# Mutating a minibinder against Mobilization protein

The target is Mobilization protein from Bacteroidota.

Target sequence: MRKDNANRNRIAAVRFTAAEFTAIEKRFKASTCRQMSQYLRACVLNKPITTLYRNASLDEYMLEIIRLRKELSALGNNFNQAVKKLHTLRQLPEFRDWITSTEAQRAELLEKIQTIERLMEKTAEKWLQ

Starting binder sequence: MSKAEIIEKIADNLKELKELVDELVDILKKGIDDEEGIKKAKKVNKEINESIKEFNELVEELQ

In silico complex, binder last:
């Protein structure tokens, strides 16, 4: 008998309802674990579990996230400049032009967020079907 | 932290950021008549900067 090796010679049994097992099986199939027993052990022992969902879409996420970082930097700079000069700007006609430009940037931010959300949904549907 | 977990945190961070940006734009569109309004705009702008900083840190963890 090997004292320090992870020889799995103990069995514990548990019963699940049909709904519980369906939920477990769905989570297992979305992971990189090759066997249900491996998946269940990782869950019970709080071990890291990698999902296939992430691996399939990482490059798509990275492209959109990098583009969003550039837009956030521009938006943040515009807000910082406006807020820094708020006592002066709010009384000038130029302030209205700034608001209009900032609303366009906000609309582009929302569109990027929606693109990332659609990529997450597309990836989940592909792996779960 | 796994990359899937980082991406989920980024999505949560972006929802918060959208809400903060909406709030700041709303404050500025309604007009700022007093120092309390300016103070509120500055506070929301600070929260936006903190949220953008968190976004950048999460993106660096992906790379």
């Amino acid at each position: 008998m090997r004292k320090d090796n992870a020889n799995r010679n103990r069995i514990a049994a548990v019963r699940f309802t049909a709904a519980e097992f369906t939920a477990i099986e769905k989570r297992f199939k979305a992971s990189t674990c090759r066997q249900m027993s491996q998946y269940l052990r990782a869950c019970v022992l709080n071990k890291p579990i990698t999902t296939l969902y992430r691996n399939a879409s990482l490059d798509e996420y990275m492209l959109e996230i990098i583009r969003l970082r550039k837009e956030l930097s521009a938006l943040g700079n515009n807000f910082n400049q406006a807020v820094k000069k708020l006592h002066t700007l709010r009384q000038l006609p130029e302030f209205r032009d700034w608001i209009t430009s900032t609303e366009a940037q906000r609309a582009e931010l929302l569109e990027k967020i929606q693109t990332i959300e659609r990529l997450m949904e597309k990836t989940a549907e592909k792996w779960l079907q | 932290m796994s990359k899937a977990e980082i991406i989920e945190k980024i999505a949560d961070n972006l929802k918060e950021l959208k809400e903060l940006v909406d709030e700041l734009v709303d404050i500025l569109k309604k007009g700022i008549d007093d120092e309390e309004g300016i103070k509120k705009a500055k506070k929301v702008n600070k929260e936006i900067n903190e949220s953008i900083k968190e976004f950048n840190e999460l993106v660096e963890e992906l790379q």

All structures and outcomes here are computed predictions rather than measurements, so real binding may differ.

## E35Q, I38H and F55M

The starting design is the first baseline. On its helix 2, Glu35 hydrogen-bonds to target His87, Ile38 rests against target Leu86 and His87, and Phe55 lies across target Ile65, Leu68, Arg69 and Leu72.

The mutant scores far below the baseline and is dropped. It cannot be placed reliably on the target, so its contacts are unknown. Altering two hydrophobic contact points at once may be the cause, but no single mutation can be blamed.

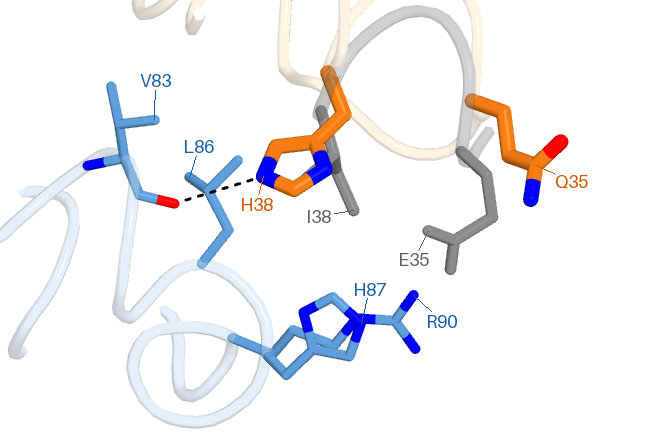
I38H and E35Q near target Val83, Leu86, His87 and Arg90, with old side chains gray, new ones orange and target residues blue. These views use one predicted model apiece and draw its polar contacts as dashes; the text follows the consensus of the predictions, so the two can differ.

## V25F

Val25, on binder helix 1, touches target Phe79 and Arg106.

With phenylalanine here, the binder is predicted to bind more tightly, and this becomes the baseline. Phe25 keeps both neighbors and also reaches target Thr102 and Glu103. The larger ring probably fills space that valine leaves open, covering the nonpolar parts of these polar side chains.

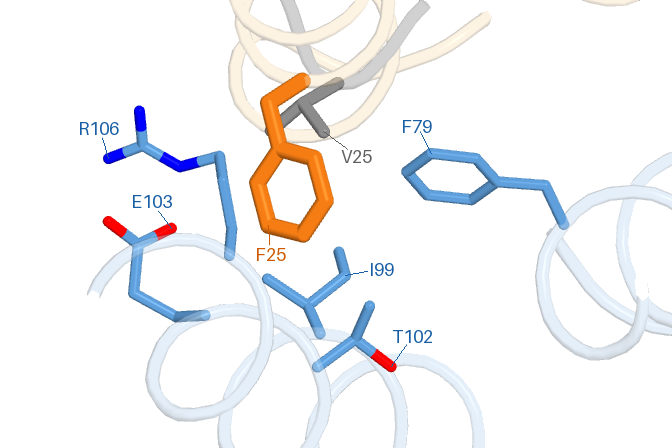
V25F among target Phe79, Ile99, Thr102, Glu103 and Arg106.

## D22N, D34P and N49Q

Asp22 on binder helix 1 forms a salt bridge with target Arg106. On helix 2, Asp34 has no steady partner, while Asn49 hydrogen-bonds to target Asn80.

Predicted affinity is essentially unchanged, so the baseline stays. Asn22 holds target Arg106 through a hydrogen bond, and the longer Gln49 bonds to both target Asn80 and the backbone of Gly76. Binder Glu35 loses target His87, so small gains and losses may cancel.

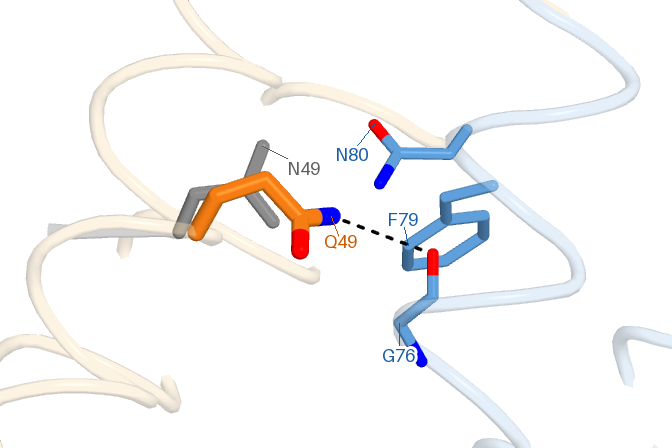
N49Q beside target Gly76, Phe79 and Asn80.

## K15Q, N45I and Q63K

Lys15 on binder helix 1 only grazes target Glu117. Asn45 on helix 2 hydrogen-bonds to target Asn80 and touches Val83, and the binder's terminal Gln63 leans on target Met62.

Predicted affinity decreases sharply, and the mutant is discarded. No trustworthy binding mode emerges. Isoleucine's side chain cannot hydrogen-bond, so target Asn80 may be left unsatisfied, although the other mutations could also contribute.

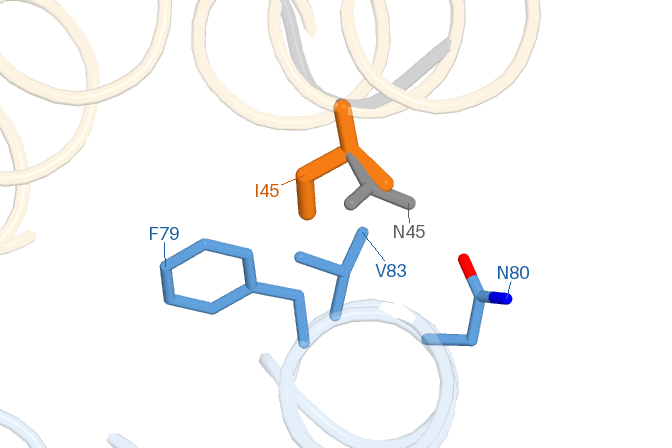
N45I, laid onto the earlier design's pose, with target Phe79, Asn80 and Val83.

## A4L, D34P and N49Q

Ala4, near the start of binder helix 1, touches target Trp127. Binder Asp34 still lacks a steady partner, and Asn49 bonds to target Asn80.

This mutant scores above the baseline, and all three mutations carry forward. Leu4 contacts target Thr123, Gln49 again reaches the backbone of target Gly76, and Pro34 makes no lasting contact. D34P and N49Q brought no net gain alongside D22N, so leucine's extra hydrophobic surface is the likeliest explanation, though it is not tested alone.

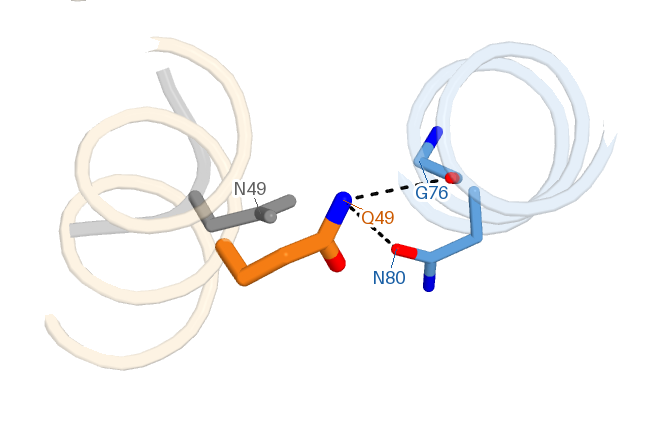
N49Q with target Gly76 and Asn80.

## D22N and Q63L

Binder Asp22 pairs with the positive charge of target Arg106, and Gln63, at the C-terminus, sits against target Met62.

Predicted affinity increases, making this the new baseline. Asn22 trades the salt bridge for a hydrogen bond, while Leu63 covers target Met62 and Ile66. The whole binder also shifts: the start of helix 1 leaves target Leu58 and Tyr61 and meets target Ala124, Trp127 and Leu128. Leucine plausibly suits the greasy patch better than glutamine, but its effect cannot be separated from D22N or the shift.

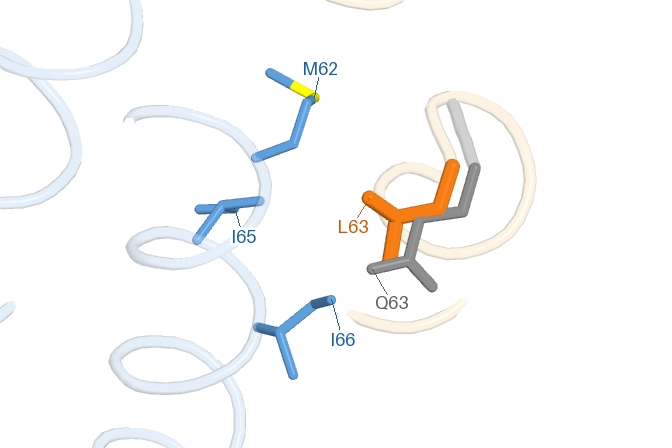
Q63L with target Met62, Ile65 and Ile66, the old binder laid onto the new pose.

## Q49Y and F55I

Both positions lie on binder helix 2. Gln49 bonds to the backbone of target Gly76 and touches Asn80, while Phe55 nestles among target Arg69, Leu72 and Ile116.

The mutant is predicted to bind much more weakly and is not kept. Tyr49 only brushes target Asn77, and Ile55 hardly reaches target Leu72. Tyrosine may be too bulky to mimic glutamine, and branched isoleucine too short to replace the ring.

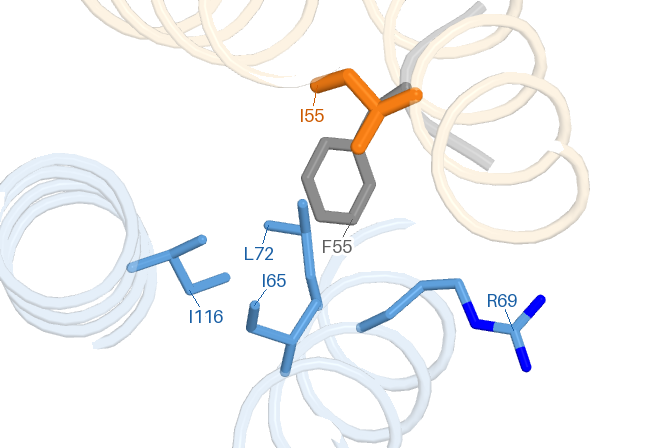
F55I among target Ile65, Arg69, Leu72 and Ile116.

## P34D and L63S

In the current baseline, Pro34 at the start of binder helix 2 rests on target Phe95, and binder Leu63 covers target Met62 and Ile66.

This pair scores far below the baseline, which stands. Asp34 has no stable contact, and Ser63 scarcely meets target Met62. Each mutation puts a small polar group opposite a hydrophobic surface, so lost burial at either end of the helix could explain the drop.

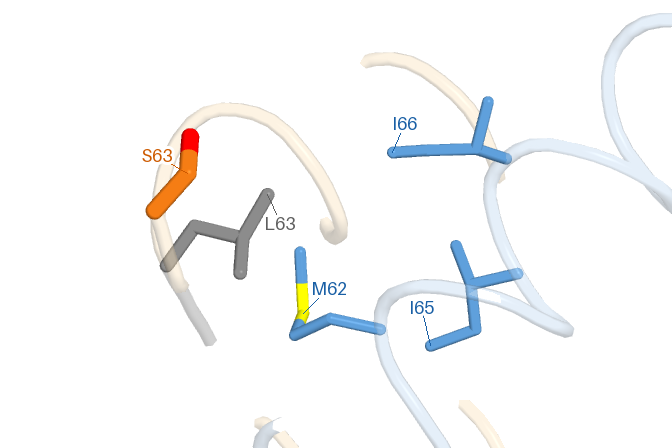
L63S beside target Met62, Ile65 and Ile66.

## E47K

Glu47 on binder helix 2 makes no consistent contact with the target.

Reversing its charge leaves predicted affinity about the same, and the baseline is retained. Lys47 finds no partner either. The position probably faces solvent, where either charge is comfortable.

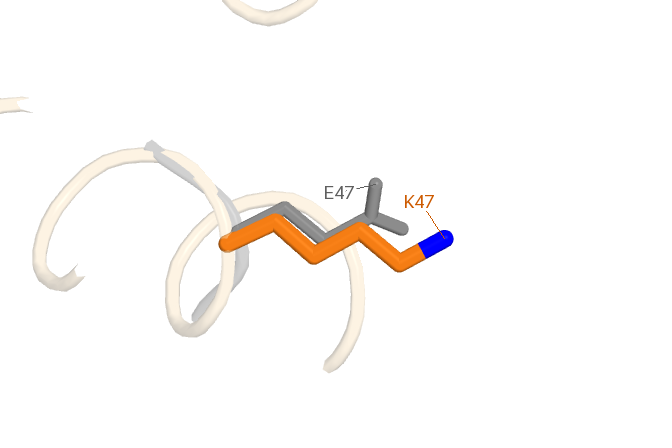
E47K, with no target residue close enough to be drawn.

## L17Y

Leu17, midway along binder helix 1, lies against target Ile113.

The tyrosine mutant is predicted to bind more weakly and is set aside. Yet Tyr17 touches target Leu72, Leu109 and Ile113 and hydrogen-bonds to the Leu72 backbone. Elsewhere, binder Ile7 loses target Thr123 and Ala124, and binder Leu14 loses target Ile116. The bulky ring may push helix 1 away from a better fit, outweighing its local gains.

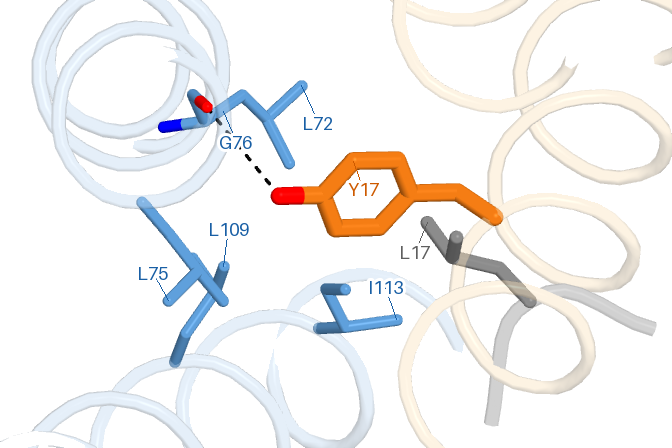
L17Y among target Leu72, Leu75, Gly76, Leu109 and Ile113.

## L4I, F55N and N56S

Binder Leu4 contacts target Ala124, Trp127 and Leu128. On helix 2, Phe55 touches target Arg69, Leu72 and Ile116, while binder Asn56 meets target Arg69 and hydrogen-bonds to Ser73.

Predicted affinity decreases greatly, so none of these is kept. The binder's placement is too uncertain to read contacts from. Losing the Phe55 ring is a reasonable suspect, since the mutants with methionine or isoleucine there also fall steeply, but each carries other mutations.

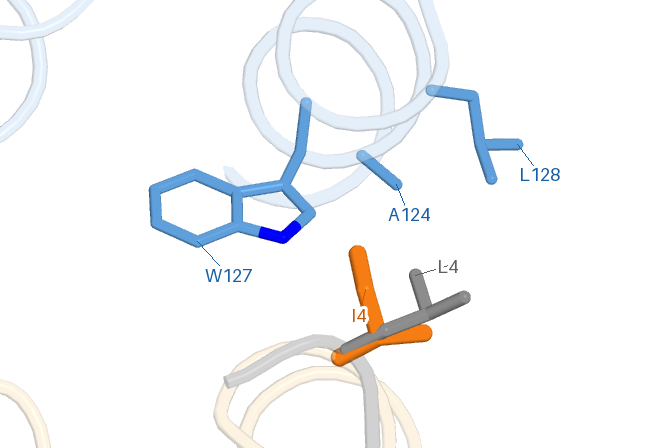
L4I, laid onto the earlier design's pose, with target Ala124, Trp127 and Leu128.

## E8K and A11G

Glu8 and Ala11 on binder helix 1 touch target Met120 in the starting design, but neither has a steady contact in the current baseline.

The mutant scores about level with the baseline and is not adopted. Lys8 and Gly11 also stay off the target, which probably explains the tolerance. Glycine tends to destabilize helices, though no such cost is evident here.

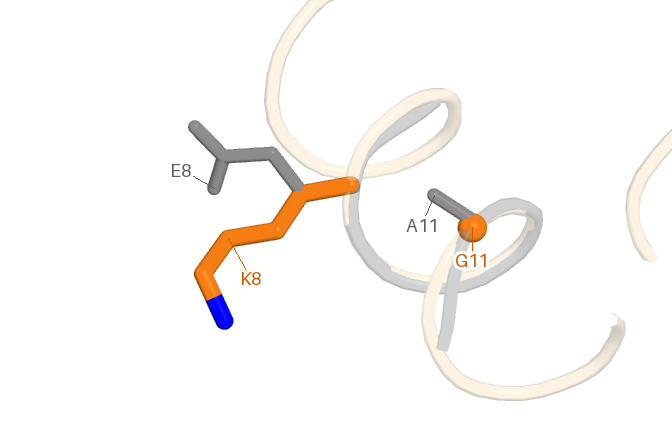
E8K and A11G, with no target residue near enough to show.

## L14A, F25V and E60I

On binder helix 1, Leu14 touches target Ile113, Ile116 and Glu117, and Phe25 touches target Phe79, Thr102, Glu103 and Arg106. Glu60 on helix 2 forms a salt bridge with target Arg69.

Predicted affinity decreases, and the baseline holds. Ala14 retains only target Glu117, Val25 just skims target Arg106, and Ile60 has no regular partner. All three lose interactions. Undoing the earlier V25F gain probably accounts for at least part of the decline.

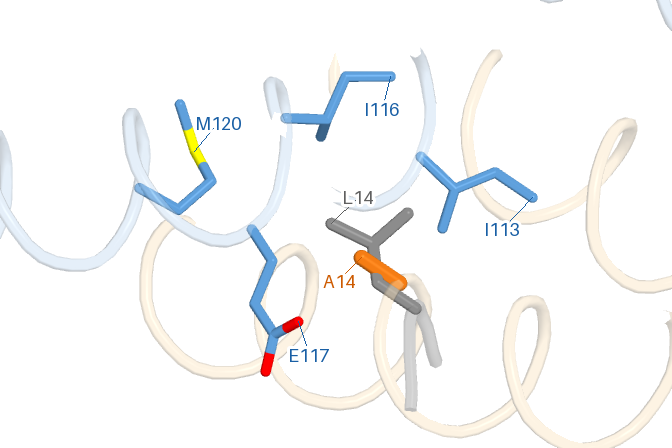
L14A with target Ile113, Ile116, Glu117 and Met120.

## E60D

This mutation shortens binder Glu60, the salt-bridge partner of target Arg69, by one carbon.

There is no clear change in predicted affinity, so the baseline keeps glutamate. Asp60 forms the same salt bridge, presumably because the long, flexible arginine can reach either acid.

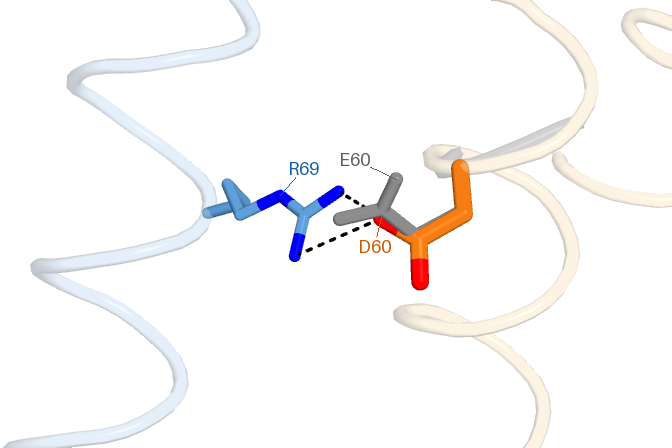
E60D opposite target Arg69.

## L17Y, I38N and A41V

Binder Leu17 touches target Ile113. On helix 2, Ile38 sits against target Leu86 and Phe95, while Ala41 makes only glancing contact with target Val83 and Leu86.

The combination is predicted to bind far more weakly and is rejected. Tyr17 again adds target Leu72 and Leu109 while binder Ile7 and Leu14 lose some partners. Asn38 hydrogen-bonds to target Arg90 but gives up Phe95, and Val41 meets target Leu86. The drop exceeds that of L17Y alone, suggesting an added cost from polar Asn38, bulkier Val41 or both.

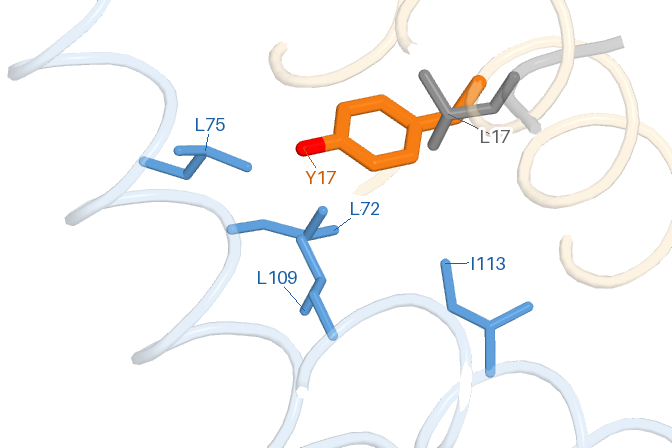
L17Y with target Leu72, Leu75, Leu109 and Ile113.

## I32T, G37K and E60D

Ile32 in the binder's connecting loop and Gly37 on helix 2 have no persistent target contacts. Binder Glu60 pairs with target Arg69.

This mutant scores above the baseline and replaces it. Lys37 lies against target Leu92 and Phe95, Thr32 lightly touches target Leu92, and Asp60 keeps the salt bridge. Because E60D alone is neutral, the gain probably comes from one or both of the others. Lysine's long carbon chain can cover hydrophobic surface, and it favors a helix more than glycine does.

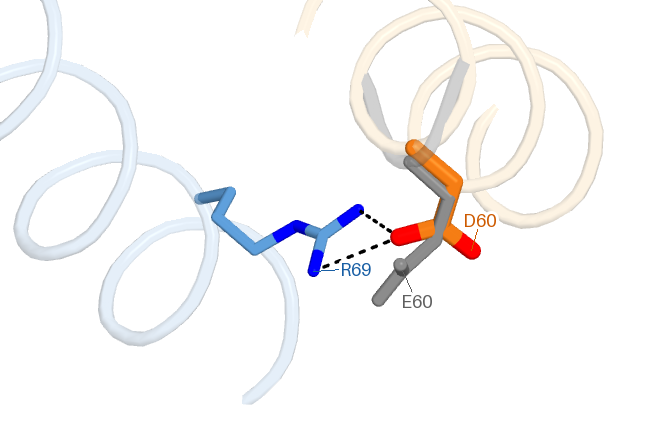
E60D beside target Arg69.

## What this target wants from a binder

The best design overall carries A4L, D22N, V25F, I32T, D34P, G37K, N49Q, E60D and Q63L. It is predicted to bind far more tightly than the starting design, and its interface is modelled with confidence.

Final binder sequence: MSKLEIIEKIADNLKELKELVNELFDILKKGTDPEEKIKKAKKVNKEIQESIKEFNELVDELL

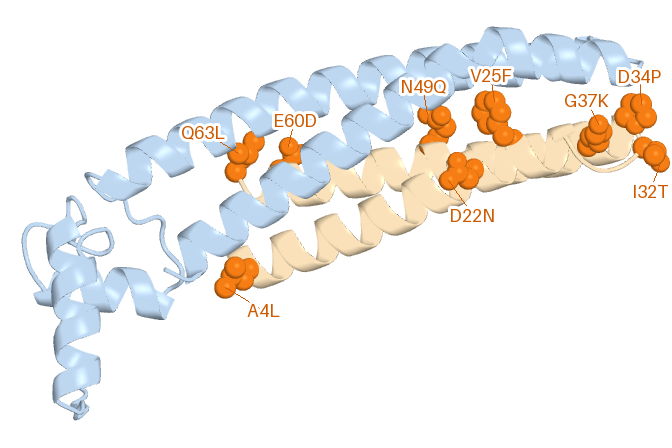
The whole final complex, with the target pale blue, the binder pale orange and side chains that differ from the start as orange spheres.

The predictions favor hydrophobic contact along the length of both binder helices. On helix 1, Leu4 and Ile7 cover the area around target Ala124 and Trp127, Leu14 and Leu17 meet target Ile113, and Leu24, Phe25 and Leu28 engage the aromatic patch of target Phe79, Phe95 and Trp98. A large ring at position 25 has the most direct support, since it helps as a single mutation.

Along helix 2 and the tail, the favored side chains are Pro34, Lys37 and Ile38 around target Phe95, an aromatic Phe55 near target Leu72 and Ile116, and a nonpolar Leu63 on target Met62 and Ile66. Polar groups fit where the target offers partners: binder Asn45 and Gln49 by target Asn80 and Gly76, and binder Asn56 and either acid at position 60 by target Arg69. Most of these preferences are inferred from combined mutations.

The predictions argue against shrinking the hydrophobic anchors or making them polar, putting tyrosine at binder position 17, and, less certainly, placing bulky hydrophobic groups at 45 or 49. Binder positions 8, 11 and 47 tolerate the mutations tried but bring no predicted gain.